Student: The target is a flagellar protein from Paenibacillus, possibly just one domain of it, and the binder is a nanobody.

Target sequence: MALIHCLNCGRLMLEKPGYLCNDCLKRQQEDIKNIKAYLARNPRATLIEVQRETGVSLQTIRAMFSDPGLKK

Starting design: QVQLQESGGGLVQPGGSLRLSCAASGRTFSGEAMSWFRQAPGKEREFVAVASRITGELFYADSVQGRFTVSRDDAKNTVYLQMNSLKPEDTAVYYCAILIYSLYEGPRLYWGQGTQVTVSS

Computed backbone of the complex, before any changes:
């Protein structure tokens, strides 16, 4: 059983698939849910509008929209 | 697609130093978590170091703390692992990895091909 650091926040955690602590996983799930809900209502929203309305950091939003495997 | 290419591995005597590089292509990695892992023969892959995504603060496995340093060059889209005071126990294939957040697939960890580091008399 190995201790590692969460790749997102650096918190010490037991190693597990995905390499994120439970808090960062939970936050990430909520961010995705909120972004998807907003985009469903606002399909032409800019990244700045998404940030303002969801409270998700622009860093996270840029990463999600830059994924080469992103679906429409 | 994201591609990671490690370099800088090789054979070095105990007490020596090496500097590994991980060049990323397919996107800019400014603000992404860049991390290093290693796998010795017959062992599970293990965490070595990370520049955390949120703050960029550096974290290291206890076994390398004080000997290894992560740094990055955003202009070259490259992260480095400076390895000093190398020991035979550091012998492994070293992998870099980047955490990519995906809106539809969740977080995904992309891995490089690895570079061999051998520390031997």
């Amino acid at each position: 059983m190995a201790l590692i650091h969460c790749l997102n926040c650096g918190r010490l955690m037991l190693e597990k698939p995905g390499y994120l602590c439970n808090d960062c996983l939970k936050r990430q799930q909520e961010d995705i849910k909120n972004i998807k809900a907003y985009l469903a209502r606002n399909p032409r929203a800019t990244l700045i509008e998404v940030q303002r309305e969801t409270g998700v950091s622009l860093q996270t939003i840029r990463a999600m929209f830059s994924d080469p495997g992103l679906k429409k | 697609q994201v591609q990671l290419q490690e370099s800088g591995g090789g054979l070095v005597q105990p007490g020596g130093s090496l500097r590994l590089s991980c060049a990323a292509s397919g996107r800019t990695f400014s603000g992404e978590a860049m991390s290093w892992f290693r796998q010795a023969p017959g062992k599970e892959r293990e965490f070595v170091a990370v520049a955390s995504r949120i703050t960029g603060e550096l974290f290291y496995a206890d076994s390398v703390q004080g000997r290894f340093t992560v740094s990055r060059d955003d202009a070259k889209n490259t992260v480095y692992l400076q390895m000093n005071s190398l020991k035979p126990e550091d012998t492994a294939v070293y992998y870099c990895a980047i955490l990519i957040y995906s809106l539809y697939e969740g977080p995904r960890l992309y891995w490089g091909q690895g570079t061999q580091v051998t520390v031997s008399s």

How does the nanobody sit?

Tutor: The structures and effects we discuss are expectations from a computer model, and real binding may differ. Numbering is sequential along each chain, with no antibody scheme. CDR2 hydrogen-bonds to the backbone of the target's Leu7 and Asn8, and the binder's Ala33, Val50, Leu99 and Leu109 gather around that leucine. CDR3 reaches across the target's helices, setting its Leu103 among target Ile32, Ile35 and Met64. The framework contributes too: its Phe47 meets target Ile4 and His5, while its Phe37 and Trp111 meet target Tyr19.

Student: What does Val50Tyr do in CDR2?

Tutor: Predicted affinity falls sharply, and the model cannot place the mutant reliably. The valine rests against the target's Leu7, where there is probably too little room for a tyrosine ring.

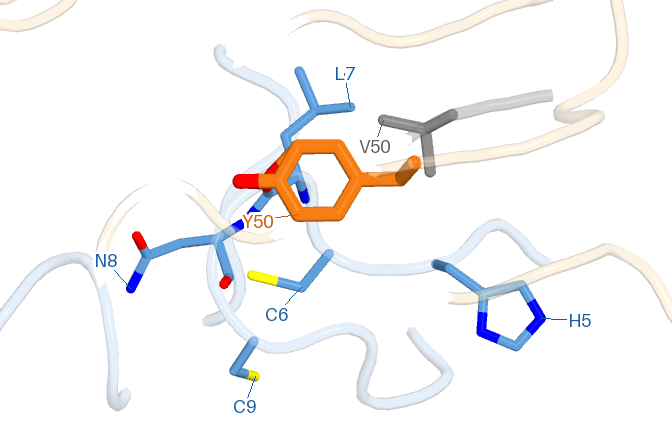
Val50Tyr near target Leu7 and Asn8, with the old side chain gray, the new one orange and target residues blue. Dashes in these pictures mark polar contacts in a single prediction; the text counts only contacts that most of the models share.

Student: And Leu58Pro, in the same loop?

Tutor: Predicted affinity is about the same. Neither residue keeps steady contact with the target, but the pose shifts: the binder's Phe37 trades target Tyr19 for Leu7, and its Ala33 leaves Leu7. Gains and losses may cancel, and the starting design remains the running best.

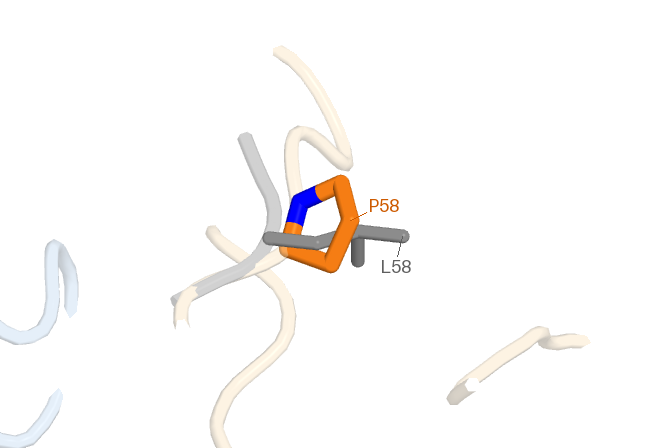
Leu58Pro, with the old binder laid onto the new pose and no target residue close enough to draw.

Student: What about Tyr101Lys in CDR3?

Tutor: Predicted affinity is far lower, with no trustworthy pose. The tyrosine hydrogen-bonds to the target's Asn8 and lies against its Gln28 and Met64. Lysine may put a charge where this uncharged patch cannot compensate for it.

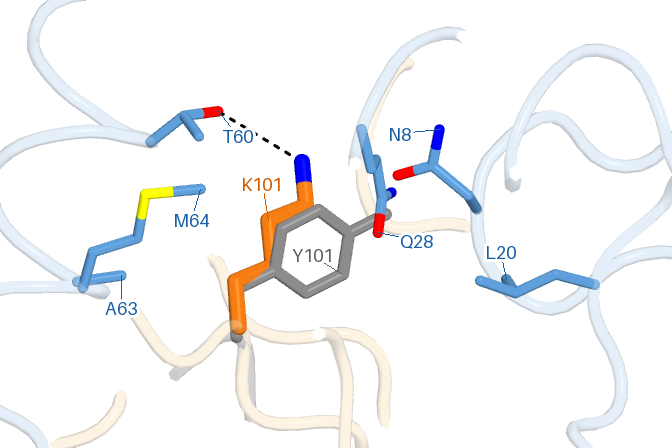
Tyr101Lys amid target Asn8, Gln28 and Met64.

Student: How does Tyr104Asn fare, further along CDR3?

Tutor: It leaves predicted affinity essentially unchanged. The tyrosine covers target Lys36, Leu70 and Lys71 and hydrogen-bonds to the backbone of Lys72, whereas asparagine only grazes that area. The binder's Arg27 gains contact with target Ser66. The ring appears dispensable, though the edit is not kept.

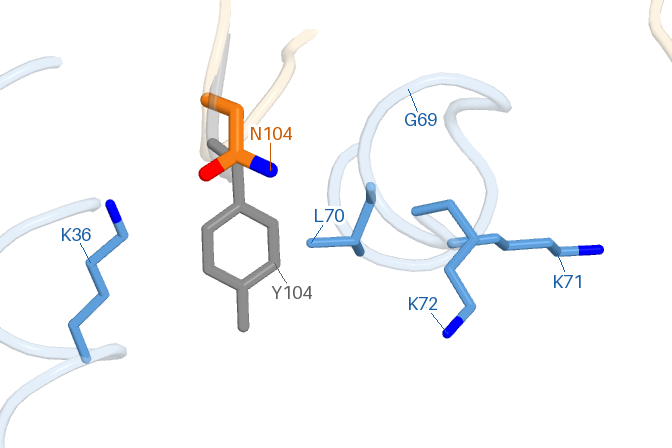
Tyr104Asn beside target Lys36, Leu70, Lys71 and Lys72.

Student: What happens with Tyr101Ile?

Tutor: Predicted affinity holds level. Isoleucine gives up the hydrogen bond to target Asn8 but still meets Gln28 and Met64, while the binder's Ser52 and Arg53 lose some packing. This suggests that nonpolar bulk matters more here than the hydroxyl.

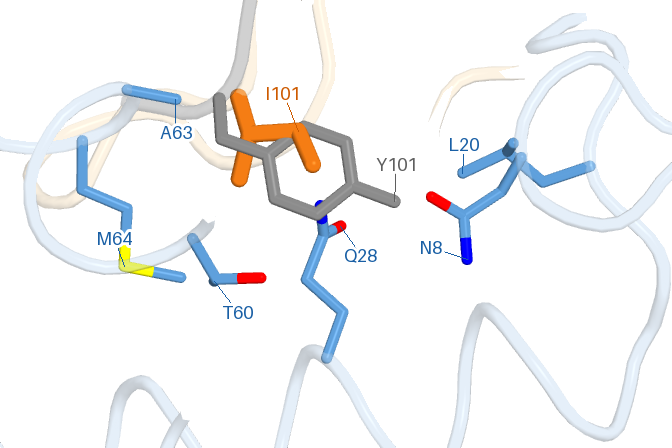
Tyr101Ile with target Asn8, Gln28 and Met64.

Student: And Leu109Ala, late in CDR3?

Tutor: That brings a steep fall in predicted affinity, and the binding position becomes uncertain. The leucine touches both Leu7 and Tyr19 of the target. Alanine is probably too short to fill that hydrophobic space.

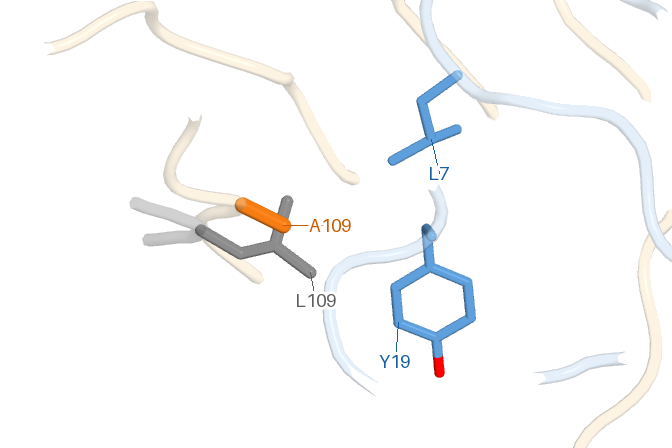
Leu109Ala next to target Leu7 and Tyr19.

Student: What does Phe59Tyr change in CDR2?

Tutor: Predicted affinity hardly moves. Either ring lies against the target's His5 and Gly10, and the added hydroxyl finds no steady partner on the target. The binder's Ser52 slips away from target Cys9, at no evident cost.

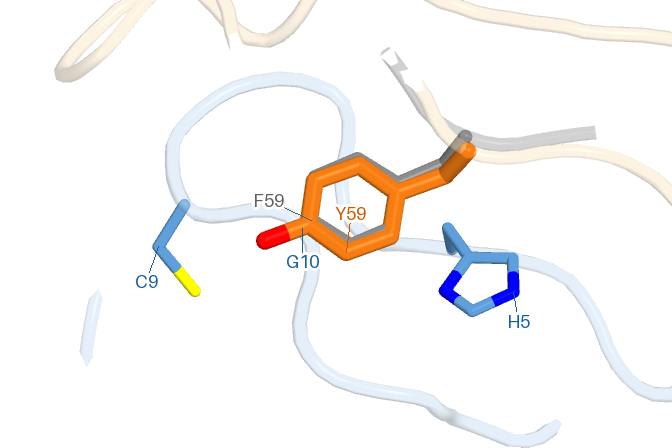
Phe59Tyr by target His5, Cys9 and Gly10.

Student: Take Arg27Asp/Tyr101Asp/Leu109Ile, spanning CDR1 and CDR3.

Tutor: Predicted affinity is much lower, and no dependable pose emerges. The arginine only brushes target Ala63, Ser66 and Asp67, but an aspartate there could repel Asp67. Position 101 again receives a charge, and isoleucine reshapes the side chain next to target Leu7 and Tyr19. Any of these could be responsible.

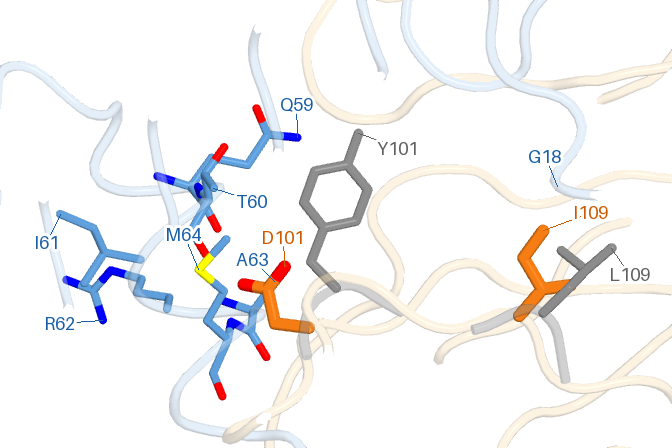
Tyr101Asp and Leu109Ile laid onto the earlier design's pose, with target residues including Gly18, Thr60 and Met64.

Student: What about Leu109His alone?

Tutor: Again predicted affinity falls a long way, leaving the placement unresolved. Histidine has bulk, but it is flat and polar. Taken with alanine, it suggests that target Leu7 and Tyr19 favor both the size and the greasy surface of leucine.

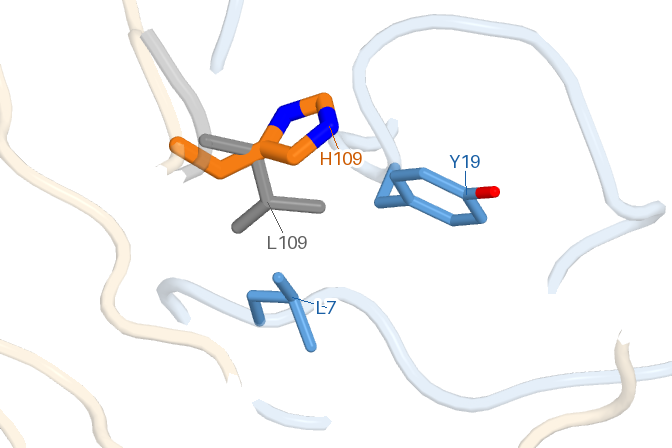
Leu109His laid onto the earlier design's pose, beside target Leu7 and Tyr19.

Student: How does Tyr101Met compare?

Tutor: There is no appreciable change in predicted affinity. Methionine touches target Gln28 and Ala63, giving up Asn8 and Met64, and the binder's Tyr104 loses some contacts. So this position seems to accept several large, uncharged side chains. The running best is still the starting design.

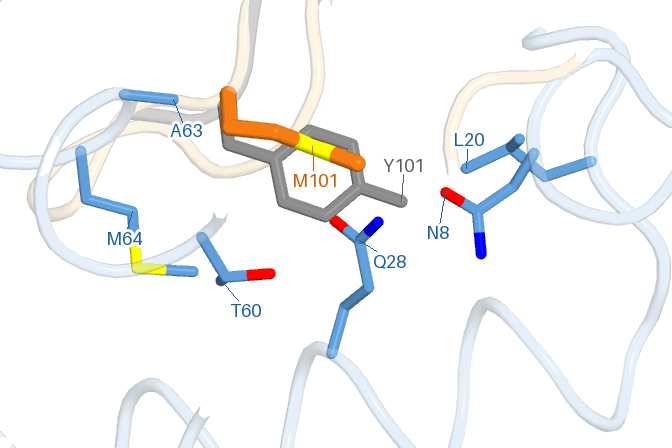
Tyr101Met near target Gln28, Ala63 and Met64.

Student: What does Pro107Ser do to CDR3?

Tutor: Predicted affinity rises, and this mutant becomes the running best. Proline leans on target Leu20 and Gln28. Serine instead hydrogen-bonds to the backbone of target Gly18 and uses its own backbone to bond with Gln28. The binder's Arg108 also forms a salt bridge with target Asp67, although its Trp111 leaves target Tyr19. Removing proline's rigid ring may let the loop settle into better polar contacts.

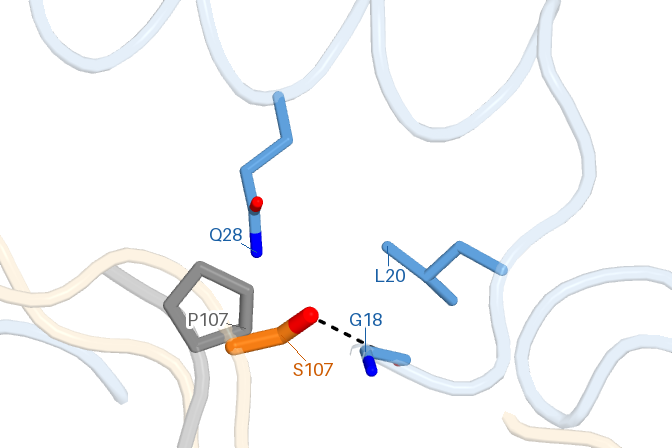
Pro107Ser with target Gly18, Leu20 and Gln28.

Student: From there, what about Ser107Glu?

Tutor: Predicted affinity falls heavily, and the model finds no convincing arrangement. Glutamate is longer and charged, and may not fit where serine bonds to target Gly18 and Gln28. Serine stays.

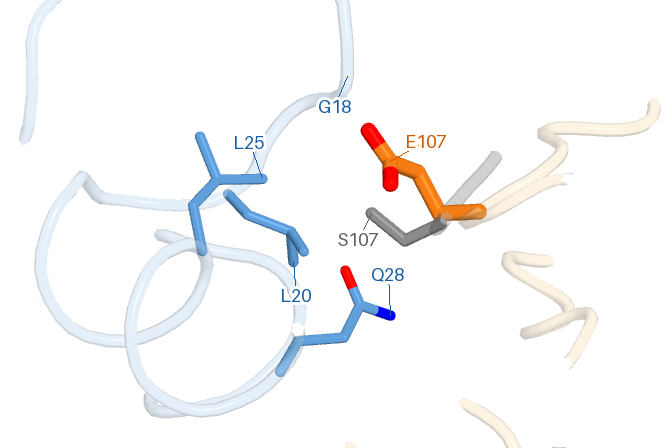
Ser107Glu among target Gly18, Leu20, Leu25 and Gln28.

Student: And Ser102Thr, also in CDR3?

Tutor: Predicted affinity is higher, so the edit joins Pro107Ser in the running best. The contacts do not explain why. Serine hydrogen-bonds to target Asp67, while threonine merely skims target Ile32 and Met64, and the bond from binder Ser107 to target Gly18 disappears. Threonine's branched side chain might steady the loop, but that is conjecture.

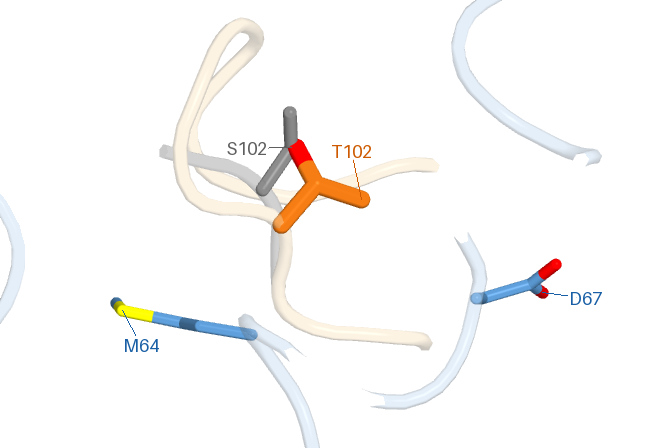
Ser102Thr near target Met64 and Asp67.

Student: How about Tyr104Phe/Ser107Arg/Tyr110Ser, all in CDR3?

Tutor: The fall in predicted affinity is large, and the pose cannot be trusted. In the running best, Tyr104 touches target Lys36, Ser107 lies lightly against target Leu20 and Gln28, and Tyr110 has no lasting target contact. A long, charged residue at 107 is a plausible cause, given the glutamate result, but this mutant does not isolate it.

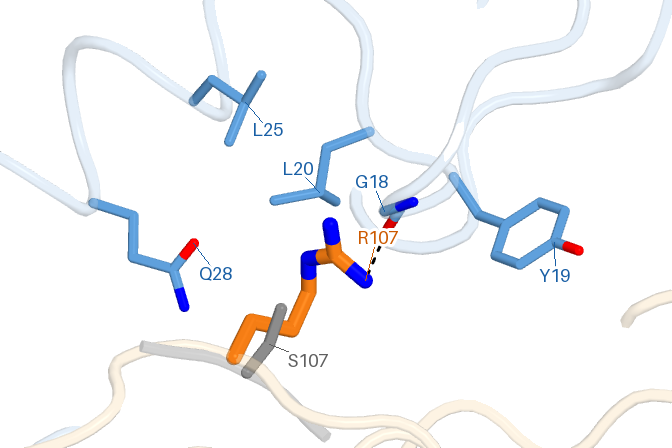
Ser107Arg beside target Gly18, Tyr19, Leu20 and Gln28.

Student: What comes of Ile54Leu in CDR2?

Tutor: Predicted affinity rises, and leucine is carried into the running best. Both residues make a backbone-to-backbone hydrogen bond with target Asn8 and nestle against Asn8 and Cys9. The differences lie elsewhere: binder Leu99 gains target Leu20, binder Gly106 bonds through its backbone to target Gln28, and binder Tyr101 leaves target Thr60. Moving the side chain's branch point may subtly reseat the nanobody.

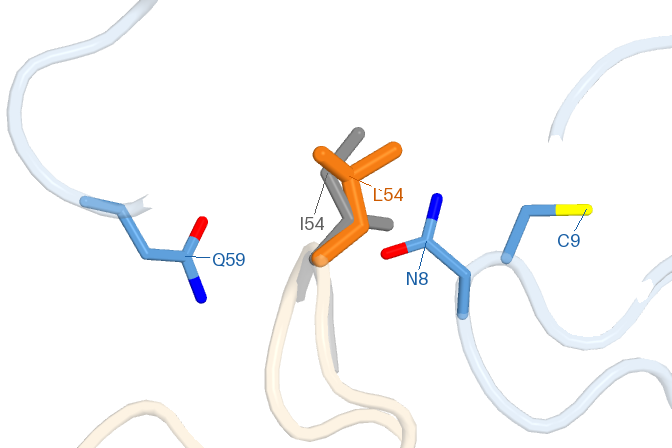
Ile54Leu with target Asn8, Cys9 and Gln59.

Student: And Arg27Asp/Ser35Thr/Tyr104Phe, across CDR1 and CDR3?

Tutor: Predicted affinity is far lower, without a credible pose. Before the edits, Arg27 just reaches target Ala63 and Ser66, Ser35 just reaches target Leu7, and Tyr104 lies on target Lys36, Gly69 and Leu70. Threonine might crowd Leu7. Arg27Asp and Tyr104Phe each appear in an earlier mutant that falls sharply, but neither is tried alone, so the cause stays open.

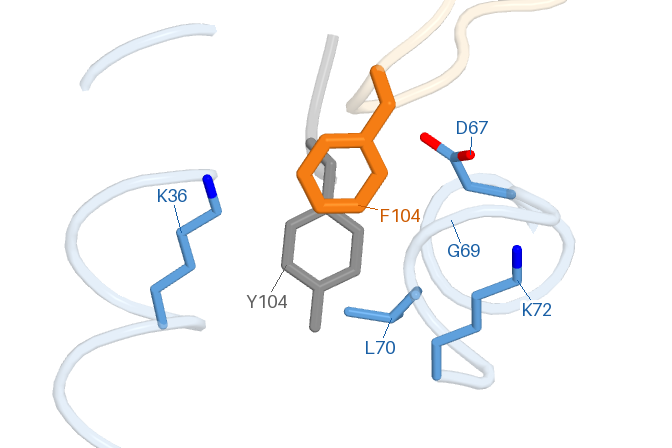
Tyr104Phe near target Lys36, Gly69 and Leu70.

Student: What about Gly31Asp/Glu32Asp/Ser52Thr, in CDR1 and CDR2?

Tutor: This combination gives higher predicted affinity and becomes the running best. Asp31 keeps glycine's backbone hydrogen bond to target Gln59 and adds a salt bridge with target Arg62. Thr52 sits against target Asn8 and Cys9, which serine only brushes, while position 32 stays marginal beside target Ala63. The binder's Arg27 now hydrogen-bonds to target Ser66, though its Leu54 loses target Cys9 and its Leu99 loses target Leu20. Charge pairing and closer packing could both help, but no single edit can take the credit.

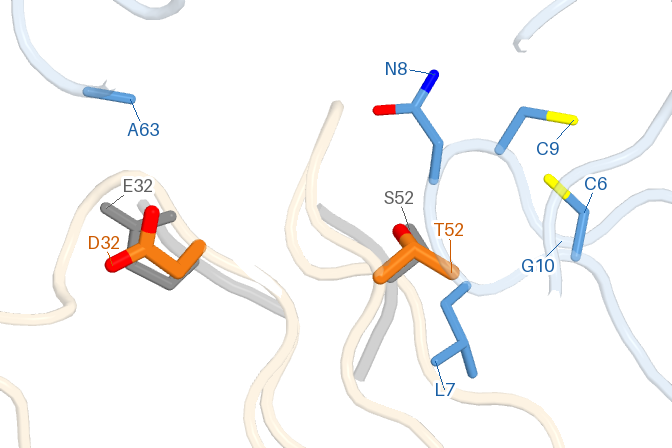
Ser52Thr and Glu32Asp with target residues including Asn8, Cys9 and Ala63.

Student: What does Leu54Tyr do?

Tutor: Predicted affinity falls steeply. Tyrosine turns to target Gln59 and hydrogen-bonds to Thr60, giving up leucine's backbone bond and packing with Asn8. The binder's Arg27 and Asp31 also lose hydrogen bonds, although CDR3 gains some contacts. The ring probably pulls CDR2 out of a fit that both isoleucine and leucine allow, so leucine stays.

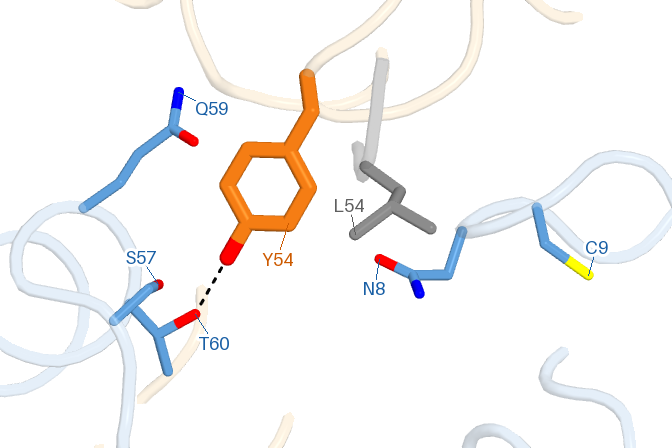
Leu54Tyr among target Asn8, Cys9, Gln59 and Thr60.

Student: Which design is best overall?

Tutor: The one carrying Gly31Asp/Glu32Asp/Ser52Thr/Ile54Leu/Ser102Thr/Pro107Ser. Its predicted affinity is far higher than the starting design's, and its interface is modelled with confidence.

Final design: QVQLQESGGGLVQPGGSLRLSCAASGRTFSDDAMSWFRQAPGKEREFVAVATRLTGELFYADSVQGRFTVSRDDAKNTVYLQMNSLKPEDTAVYYCAILIYTLYEGSRLYWGQGTQVTVSS

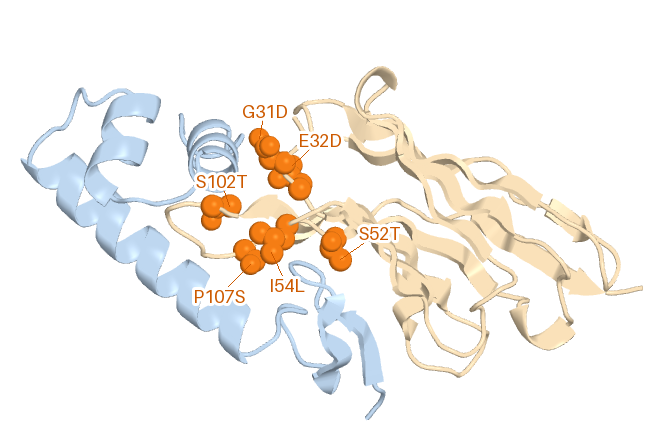
The whole final complex, with the target pale blue, the binder pale orange and side chains that differ from the start as orange spheres.

Student: So what does this target want from a binder?

Tutor: The predictions favor a snug hydrophobic surround for target Leu7 and Tyr19, with a compact valine at binder position 50 and leucine at 109. Next to it, binder Arg53 and Leu54 pair with the target's backbone around Asn8, and leucine does best of the residues tried at 54. Position 101 suits a large, uncharged side chain such as tyrosine, isoleucine or methionine. Binder Leu103 and Phe47 hold their patches in both the starting and final designs, though neither is tested.

In CDR3, the predictions also favor threonine at 102 and a small, polar serine at 107. Complementary charges appear too, with binder Asp31 facing target Arg62 and binder Arg108 facing target Asp67, though their separate worth is unknown. Binder positions 58, 59 and 104 each tolerate the single edit tried.

The predictions argue against tyrosine at 50 or 54, against shrinking 109 or making it polar, and against charge at 101 or 107, where the evidence from single edits is lysine and glutamate respectively.